# Mutations in a nanobody directed at a cupin domain

A surface built largely of β-strands poses a double problem: its aromatic side chains need nonpolar cover, while its exposed backbone needs hydrogen-bond partners. The site examined here lay on an (S)-ureidoglycine aminohydrolase cupin domain-containing protein from the BOP clade.

Target sequence: MATEKLGIRVERNPPESRLSELGVRQWPKWGCEKSKFPWTYSAKETCYLLQGKVKVYPDGAGGGEEDFVEIAAGDLVVFPKGMSCTWDVAEVVDKHYKFE

Starting nanobody: QVQLQESGGGVVGPGGSLRLACAFSGRTSRIEDMAWFRQTPGEERDFVAAIMLDGGQTSYGDFVEGRFTITRDNAKNTVNLQMNFLKPEDTADYYCAARRLGRYFGYYDYWGQGTQVTVSS

Backbone model:
Amino acid sequence: MATEKLGIRVERNPPESRLSELGVRQWPKWGCEKSKFPWTYSAKETCYLLQGKVKVYPDGAGGGEEDFVEIAAGDLVVFPKGMSCTWDVAEVVDKHYKFE
Amino acid sequence: QVQLQESGGGVVGPGGSLRLACAFSGRTSRIEDMAWFRQTPGEERDFVAAIMLDGGQTSYGDFVEGRFTITRDNAKNTVNLQMNFLKPEDTADYYCAARRLGRYFGYYDYWGQGTQVTVSS
Repeated sequence: MATEKLGIRVERNPPESRLSELGVRQWPKWGCEKSKFPWTYSAKETCYLLQGKVKVYPDGAGGGEEDFVEIAAGDLVVFPKGMSCTWDVAEVVDKHYKFE
Repeated sequence: QVQLQESGGGVVGPGGSLRLACAFSGRTSRIEDMAWFRQTPGEERDFVAAIMLDGGQTSYGDFVEGRFTITRDNAKNTVNLQMNFLKPEDTADYYCAARRLGRYFGYYDYWGQGTQVTVSS
């Protein structure tokens, strides 16, 4: 199911046929350990998490418990161009990503 | 092998600006991002800024507060740090660093020799 919150689109556990259609597993990989850091998207990013659990807090959303999007292993996620946010990484991340 | 050379450091008054450059060479095809760090004597290195070489995504340390901008110049094989509204607290040695593909974000394999920035008057 695809949802959108705070400008971030999340499709949970898409079928492999969808991942193959997009070519996800051919995209470059990126990872990080548990951490908290700011990030600014200068290009639209689509990514697929192989591993991880992250709360993404877009800047200006108030910072409360409803002001984040949680993403995790099995999620196909789209981040909009121009968004600044904070990544709060609860579990080590391993993902495929593509900039557009 | 990747080699990094910083330049652009110097002495400037409070409120002034400096532009640091990091020239990089060698087998750069496996470098995923480049960053600037700074260090004062007796302190650990502080993260200043990072830029993904593909796509240009950036991250800044909290103390930057919008005053610095990291950019890449593909034509010159440089990564630059524009530093505006400099404060005495920004006085430090500034280091360029590069992270290889396969390393976790935040862990850098290659480091330059550093360039001194002094903010005083």

Every structure and effect described was computed by modelling the complex, and none was measured. Numbering is sequential along each chain and follows no antibody scheme. Mutations were made only in the binder, and each variant was compared with the parent, the best design up to that point.

Initially, the binder's CDR2 loop ran along target residues Pro38 to Ala43, with its Met52 against the target's Trp30, Trp39, Tyr97 and Phe99. CDR3 covered the region around target Gly31.

## 1. Positions 101 and 107

With tyrosine in place of Leu101 and aspartate in place of Tyr107, predicted affinity fell sharply. In the parent's CDR3, Leu101 had grazed target Lys29, while Tyr107 had rested on target Glu33 and hydrogen-bonded to it. The variant could not be placed reliably, and the two effects could not be separated.

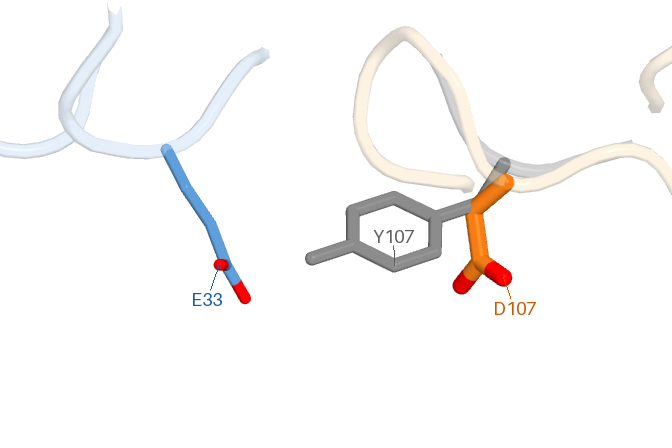
Aspartate (orange) in place of Tyr107 (gray), overlaid on the parent's pose, with target Glu33 (blue). Dashes in these pictures mark polar contacts in a single prediction; the discussion ignores those that don't recur across predictions.

## 2. Positions 103 and 107

Glycine in place of Arg103, with aspartate in place of Tyr107, came out behind in the prediction. Arg103 of CDR3 had only brushed target Gly31. The new contacts were uncertain, but aspartate may have been repelled by target Glu33, the tyrosine's former partner.

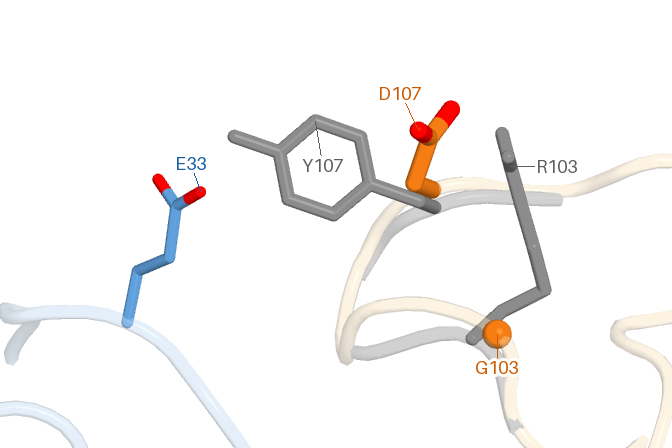
Glycine in place of Arg103 and aspartate in place of Tyr107, on the parent's pose, with target Glu33.

## 3. Position 103

Glutamine in place of Arg103 was expected to hurt binding. It removed a positive charge while keeping a long polar side chain. Arginine's marginal contact with target Gly31 did not explain the loss, and no dependable pose emerged.

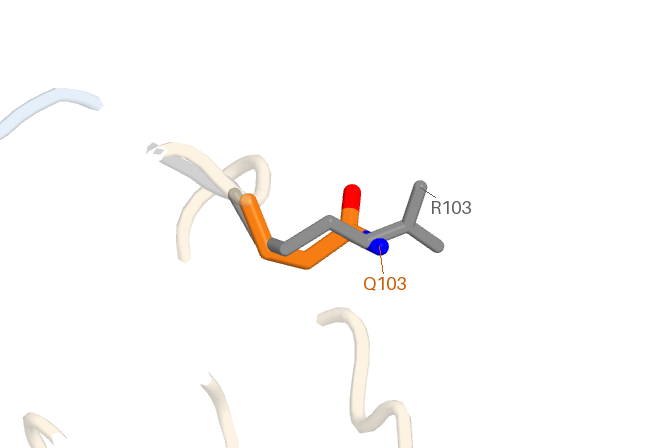
Glutamine in place of Arg103, overlaid on the parent's pose.

## 4. Position 104

Predicted affinity decreased greatly with isoleucine in place of Tyr104. This CDR3 ring had lain across the target's Gly31, Cys32, Glu33 and Val92. Isoleucine's contacts were unresolved, but a short, branched side chain probably could not cover the same patch.

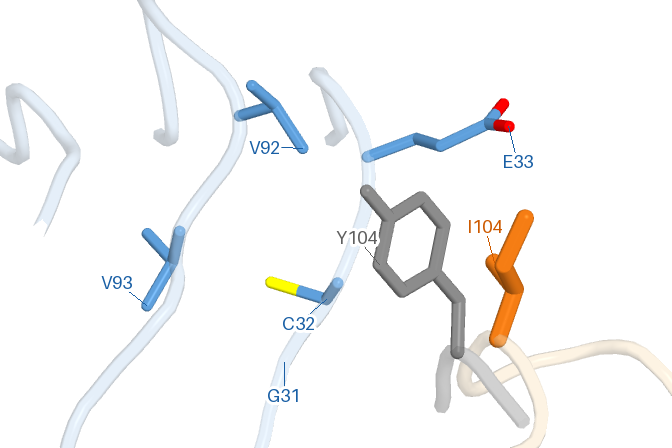
Isoleucine in place of Tyr104, on the parent's pose, with target Gly31, Cys32, Glu33 and Val92.

## 5. Position 104

The variant with arginine in place of Tyr104 was predicted to bind far more weakly. Arginine could in principle pair with target Glu33, yet no convincing complex formed. Taken with the isoleucine result, this suggested that neither charge nor hydrophobicity alone could replace the ring's fit.

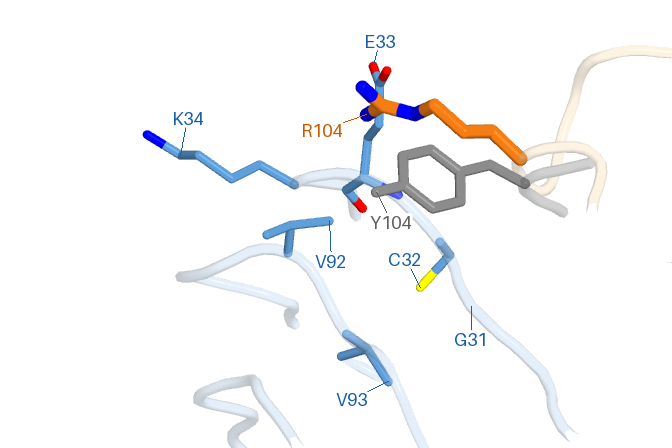
Arginine in place of Tyr104, on the parent's pose, with target Gly31 to Lys34, Val92 and Val93.

## 6. Position 58

Proline in place of Thr58 came out far behind in the prediction. Thr58 of CDR2 had shared a main-chain hydrogen bond with target Thr40. Proline lacks an amide hydrogen and constrains the backbone, so it plausibly disrupted this pairing, although the resulting arrangement was unclear.

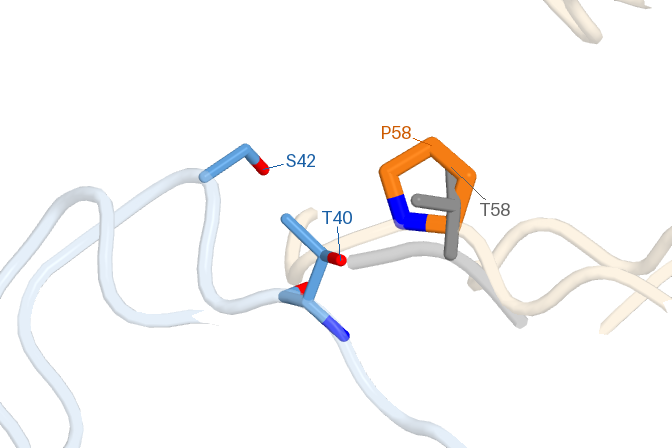
Proline in place of Thr58, on the parent's pose, with target Thr40 and Ser42.

## 7. Position 107

With aspartate in place of Tyr107 as the sole mutation, predicted affinity fell steeply. This change was therefore enough to unsettle the modelled complex. It probably cost both the packing and the hydrogen bond to target Glu33, while bringing like charges together.

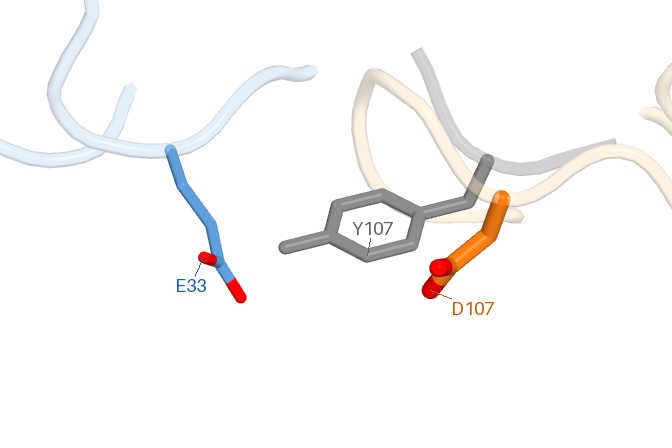
Aspartate in place of Tyr107, on the parent's pose, with target Glu33.

## 8. Position 103

Asparagine in place of Arg103 decreased predicted affinity. As with glutamine, a neutral amide left the binding geometry uncertain, and arginine's faint contact with target Gly31 offered no explanation.

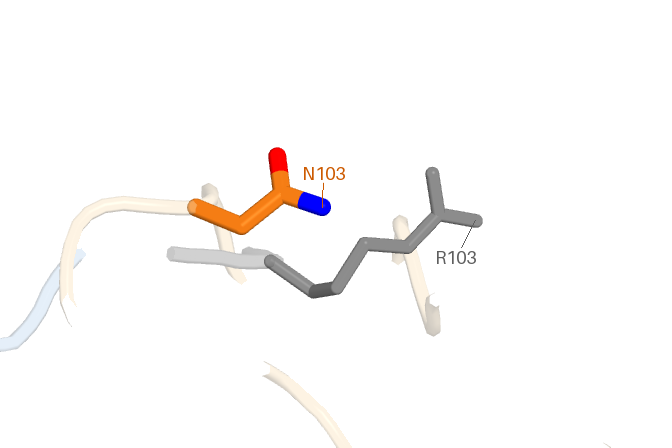
Asparagine in place of Arg103, with no target residue near enough to draw.

## 9. Positions 32 and 107

Tyrosine in place of Glu32, combined with proline in place of Tyr107, was expected to hurt binding badly. Glu32 of CDR1 had skimmed the target's Lys29, Trp30 and Tyr97. Proline has no hydroxyl to offer target Glu33, but either mutation could have accounted for the poorly defined complex.

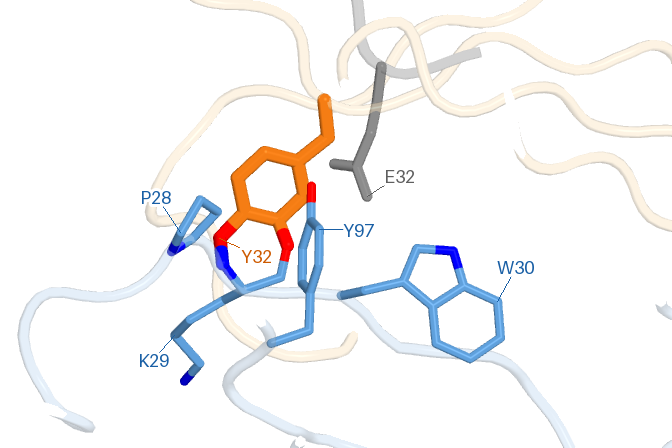
Tyrosine in place of Glu32, with target Pro28, Lys29, Trp30 and Tyr97.

## 10. Position 32

On its own, tyrosine in place of Glu32 caused a large fall in predicted affinity. No trustworthy contacts could be assigned to it, despite the aromatic target residues nearby. The ring may have been too bulky, or the lost carboxylate may have complemented target Lys29.

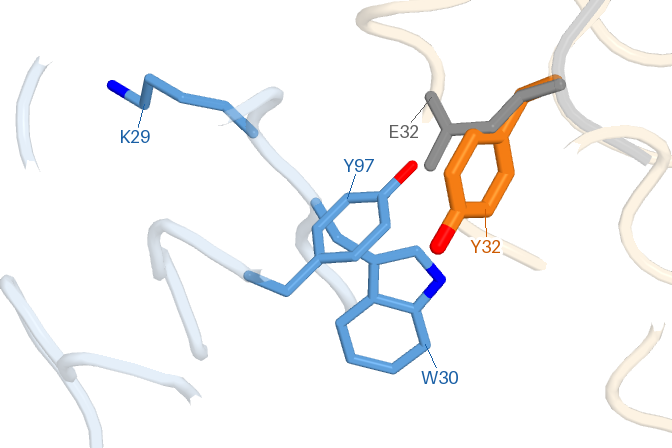
Tyrosine in place of Glu32, on the parent's pose, with target Lys29, Trp30 and Tyr97.

## 11. Position 55

With lysine in place of Gly55, the nanobody was predicted to bind much more weakly. The backbone of this CDR2 glycine had hydrogen-bonded to target Ser42, whereas the variant's placement was doubtful. Glycine allows backbone angles that other residues resist, and the loop may have needed that freedom.

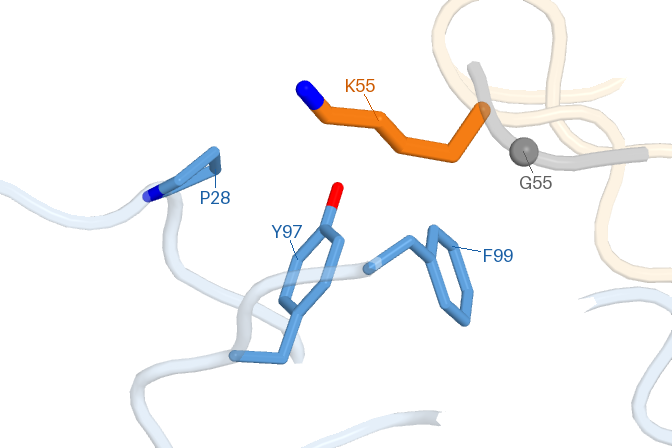
Lysine in place of Gly55, with target Pro28, Tyr97 and Phe99.

## 12. Positions 104 and 107

Histidine in place of Tyr104 and alanine in place of Tyr107 together came out far behind in the prediction. Both tyrosines had leaned on target Glu33. The smaller replacements presumably covered less of that region, but the pose was unreliable and their individual effects unknown.

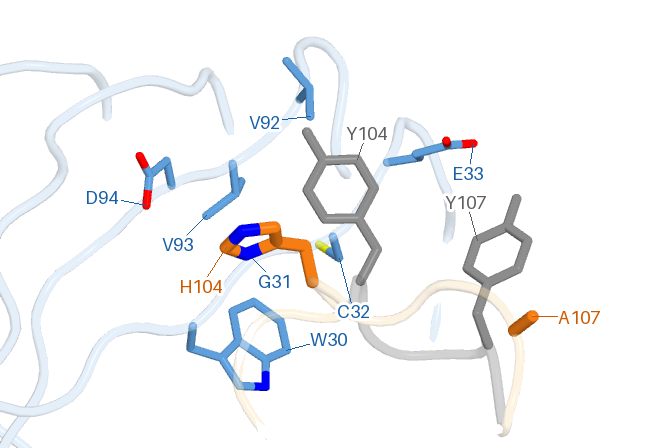
Histidine in place of Tyr104 and alanine in place of Tyr107, on the parent's pose, with target Trp30 to Glu33 and Val92 to Asp94.

## 13. Positions 27 and 103

With asparagine in place of Arg27 and glycine in place of Arg103, predicted affinity rose sharply, and this variant became the parent. Position 27 in CDR1 had no consistent target contact before or after, and Gly103 brushed target Gly31 as arginine had. These contacts did not explain the gain. Reduced positive charge or a more pliable CDR3 may have contributed, but neither mutation was tested alone.

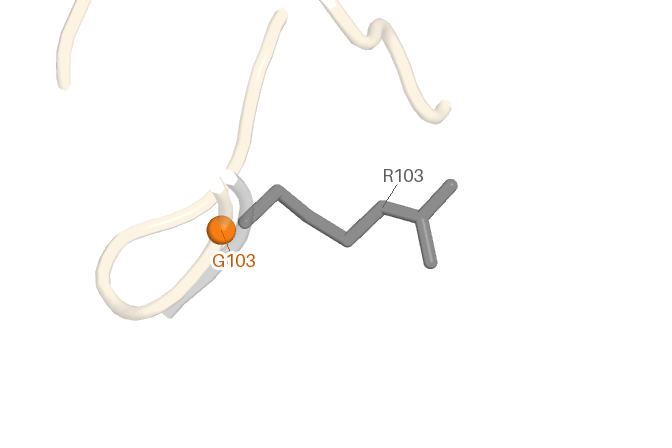
Glycine in place of Arg103, with no target residue near enough to draw.

## 14. Positions 59 and 99

Proline in place of Ser59, with aspartate in place of Arg99, greatly decreased predicted affinity relative to the new parent. Ser59 of CDR2 had hydrogen-bonded to the backbone of target Pro38 and lain against target Trp39, while Arg99 of CDR3 had grazed target Trp30. Proline may have broken that bond, though the charge reversal could also have mattered. The new contacts remained undetermined.

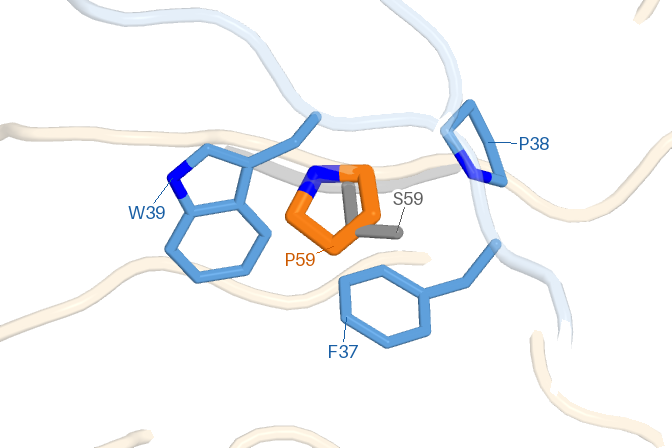
Proline in place of Ser59, on the parent's pose, with target Phe37, Pro38 and Trp39.

## 15. Position 101

The variant with tyrosine in place of Leu101 was predicted to bind far more tightly and became the parent. Leucine had made no sustained target contact in the preceding parent, whereas tyrosine settled against target Pro28. Aromatic rings pair well with proline rings, which likely explained the gain. In the first variant, the accompanying Asp107 or the different parent may have hidden this benefit.

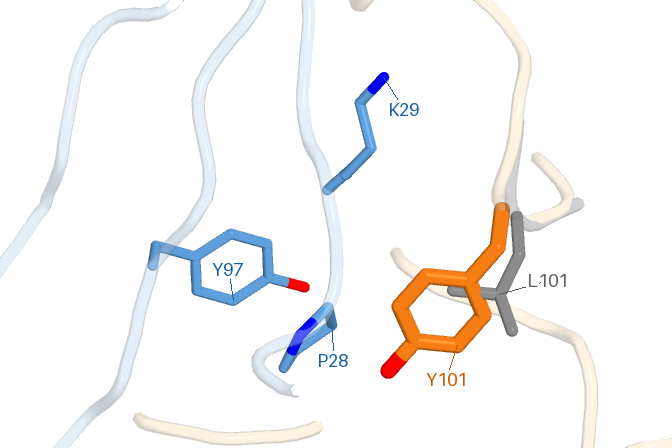
Tyrosine in place of Leu101, with target Pro28, Lys29 and Tyr97.

## 16. Positions 54 and 55

Predicted affinity fell heavily with tyrosine in place of Asp54 and aspartate in place of Gly55. In this parent, Asp54 had rested on target Phe99, and Gly55 had lightly touched target Ser42, Ala43 and Phe99. The variant found no clear binding mode, perhaps because added bulk distorted CDR2.

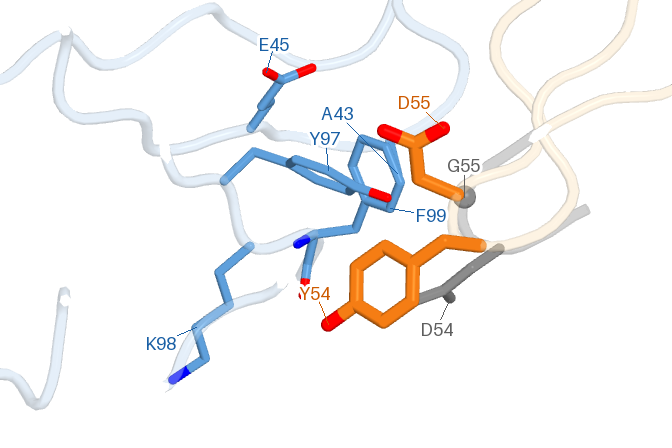
Tyrosine in place of Asp54 and aspartate in place of Gly55, on the parent's pose, with target Ala43, Glu45 and Tyr97 to Phe99.

## 17. Position 55

Tyrosine in place of Gly55 was expected to hurt binding severely. Glycine's glancing contacts with target Ser42, Ala43 and Phe99 gave way to an ill-defined interface. Since lysine had fared similarly, limited space or backbone strain seemed a likelier cause than any particular chemistry.

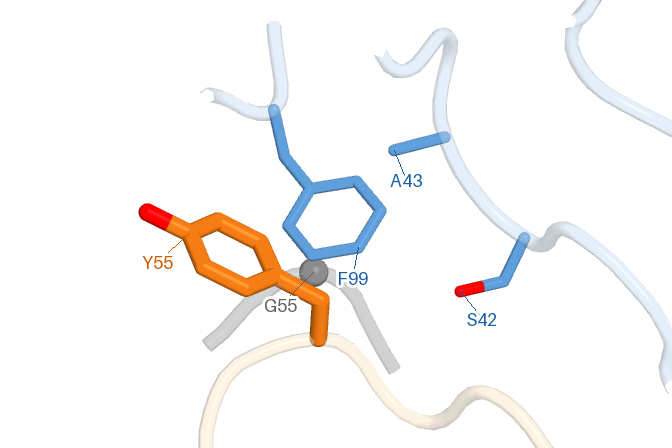
Tyrosine in place of Gly55, with target Ser42, Ala43 and Phe99.

## Resulting design and site preferences

The best design was variant 15, which came out far ahead of the start in the prediction. It carried asparagine in place of Arg27, tyrosine in place of Leu101 and glycine in place of Arg103.

Final sequence: QVQLQESGGGVVGPGGSLRLACAFSGNTSRIEDMAWFRQTPGEERDFVAAIMLDGGQTSYGDFVEGRFTITRDNAKNTVNLQMNFLKPEDTADYYCAARRYGGYFGYYDYWGQGTQVTVSS

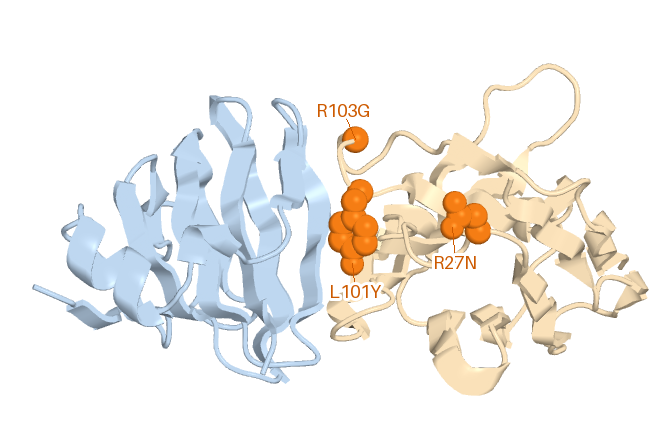
The final complex, with the target pale blue, the binder pale orange and the mutated side chains as orange spheres.

The predictions favored an aromatic CDR3. In the confidently modelled final complex, Tyr101 met target Pro28, Tyr104 covered target Gly31 to Glu33 and Val92, and Tyr107 hydrogen-bonded to target Glu33. The binder's Phe105 and Met52, neither of them varied, gave nonpolar cover to target Trp30 and Trp39.

Elsewhere, the favored chemistry was hydrogen bonding. Binder residues Gly56, Gln57, Thr58 and Ser59 bonded along the target segment from Pro38 to Ala43, largely to its backbone, and binder Glu32 now bonded to target Tyr97. The predictions also favored keeping Gly55 and adopting Asn27 and Gly103 as a pair. They disfavored proline in the hydrogen-bonded stretch of CDR2, an acid facing target Glu33, nonaromatic residues at binder position 104, amides at 103, tyrosine at 32 and a bulky side chain at 55.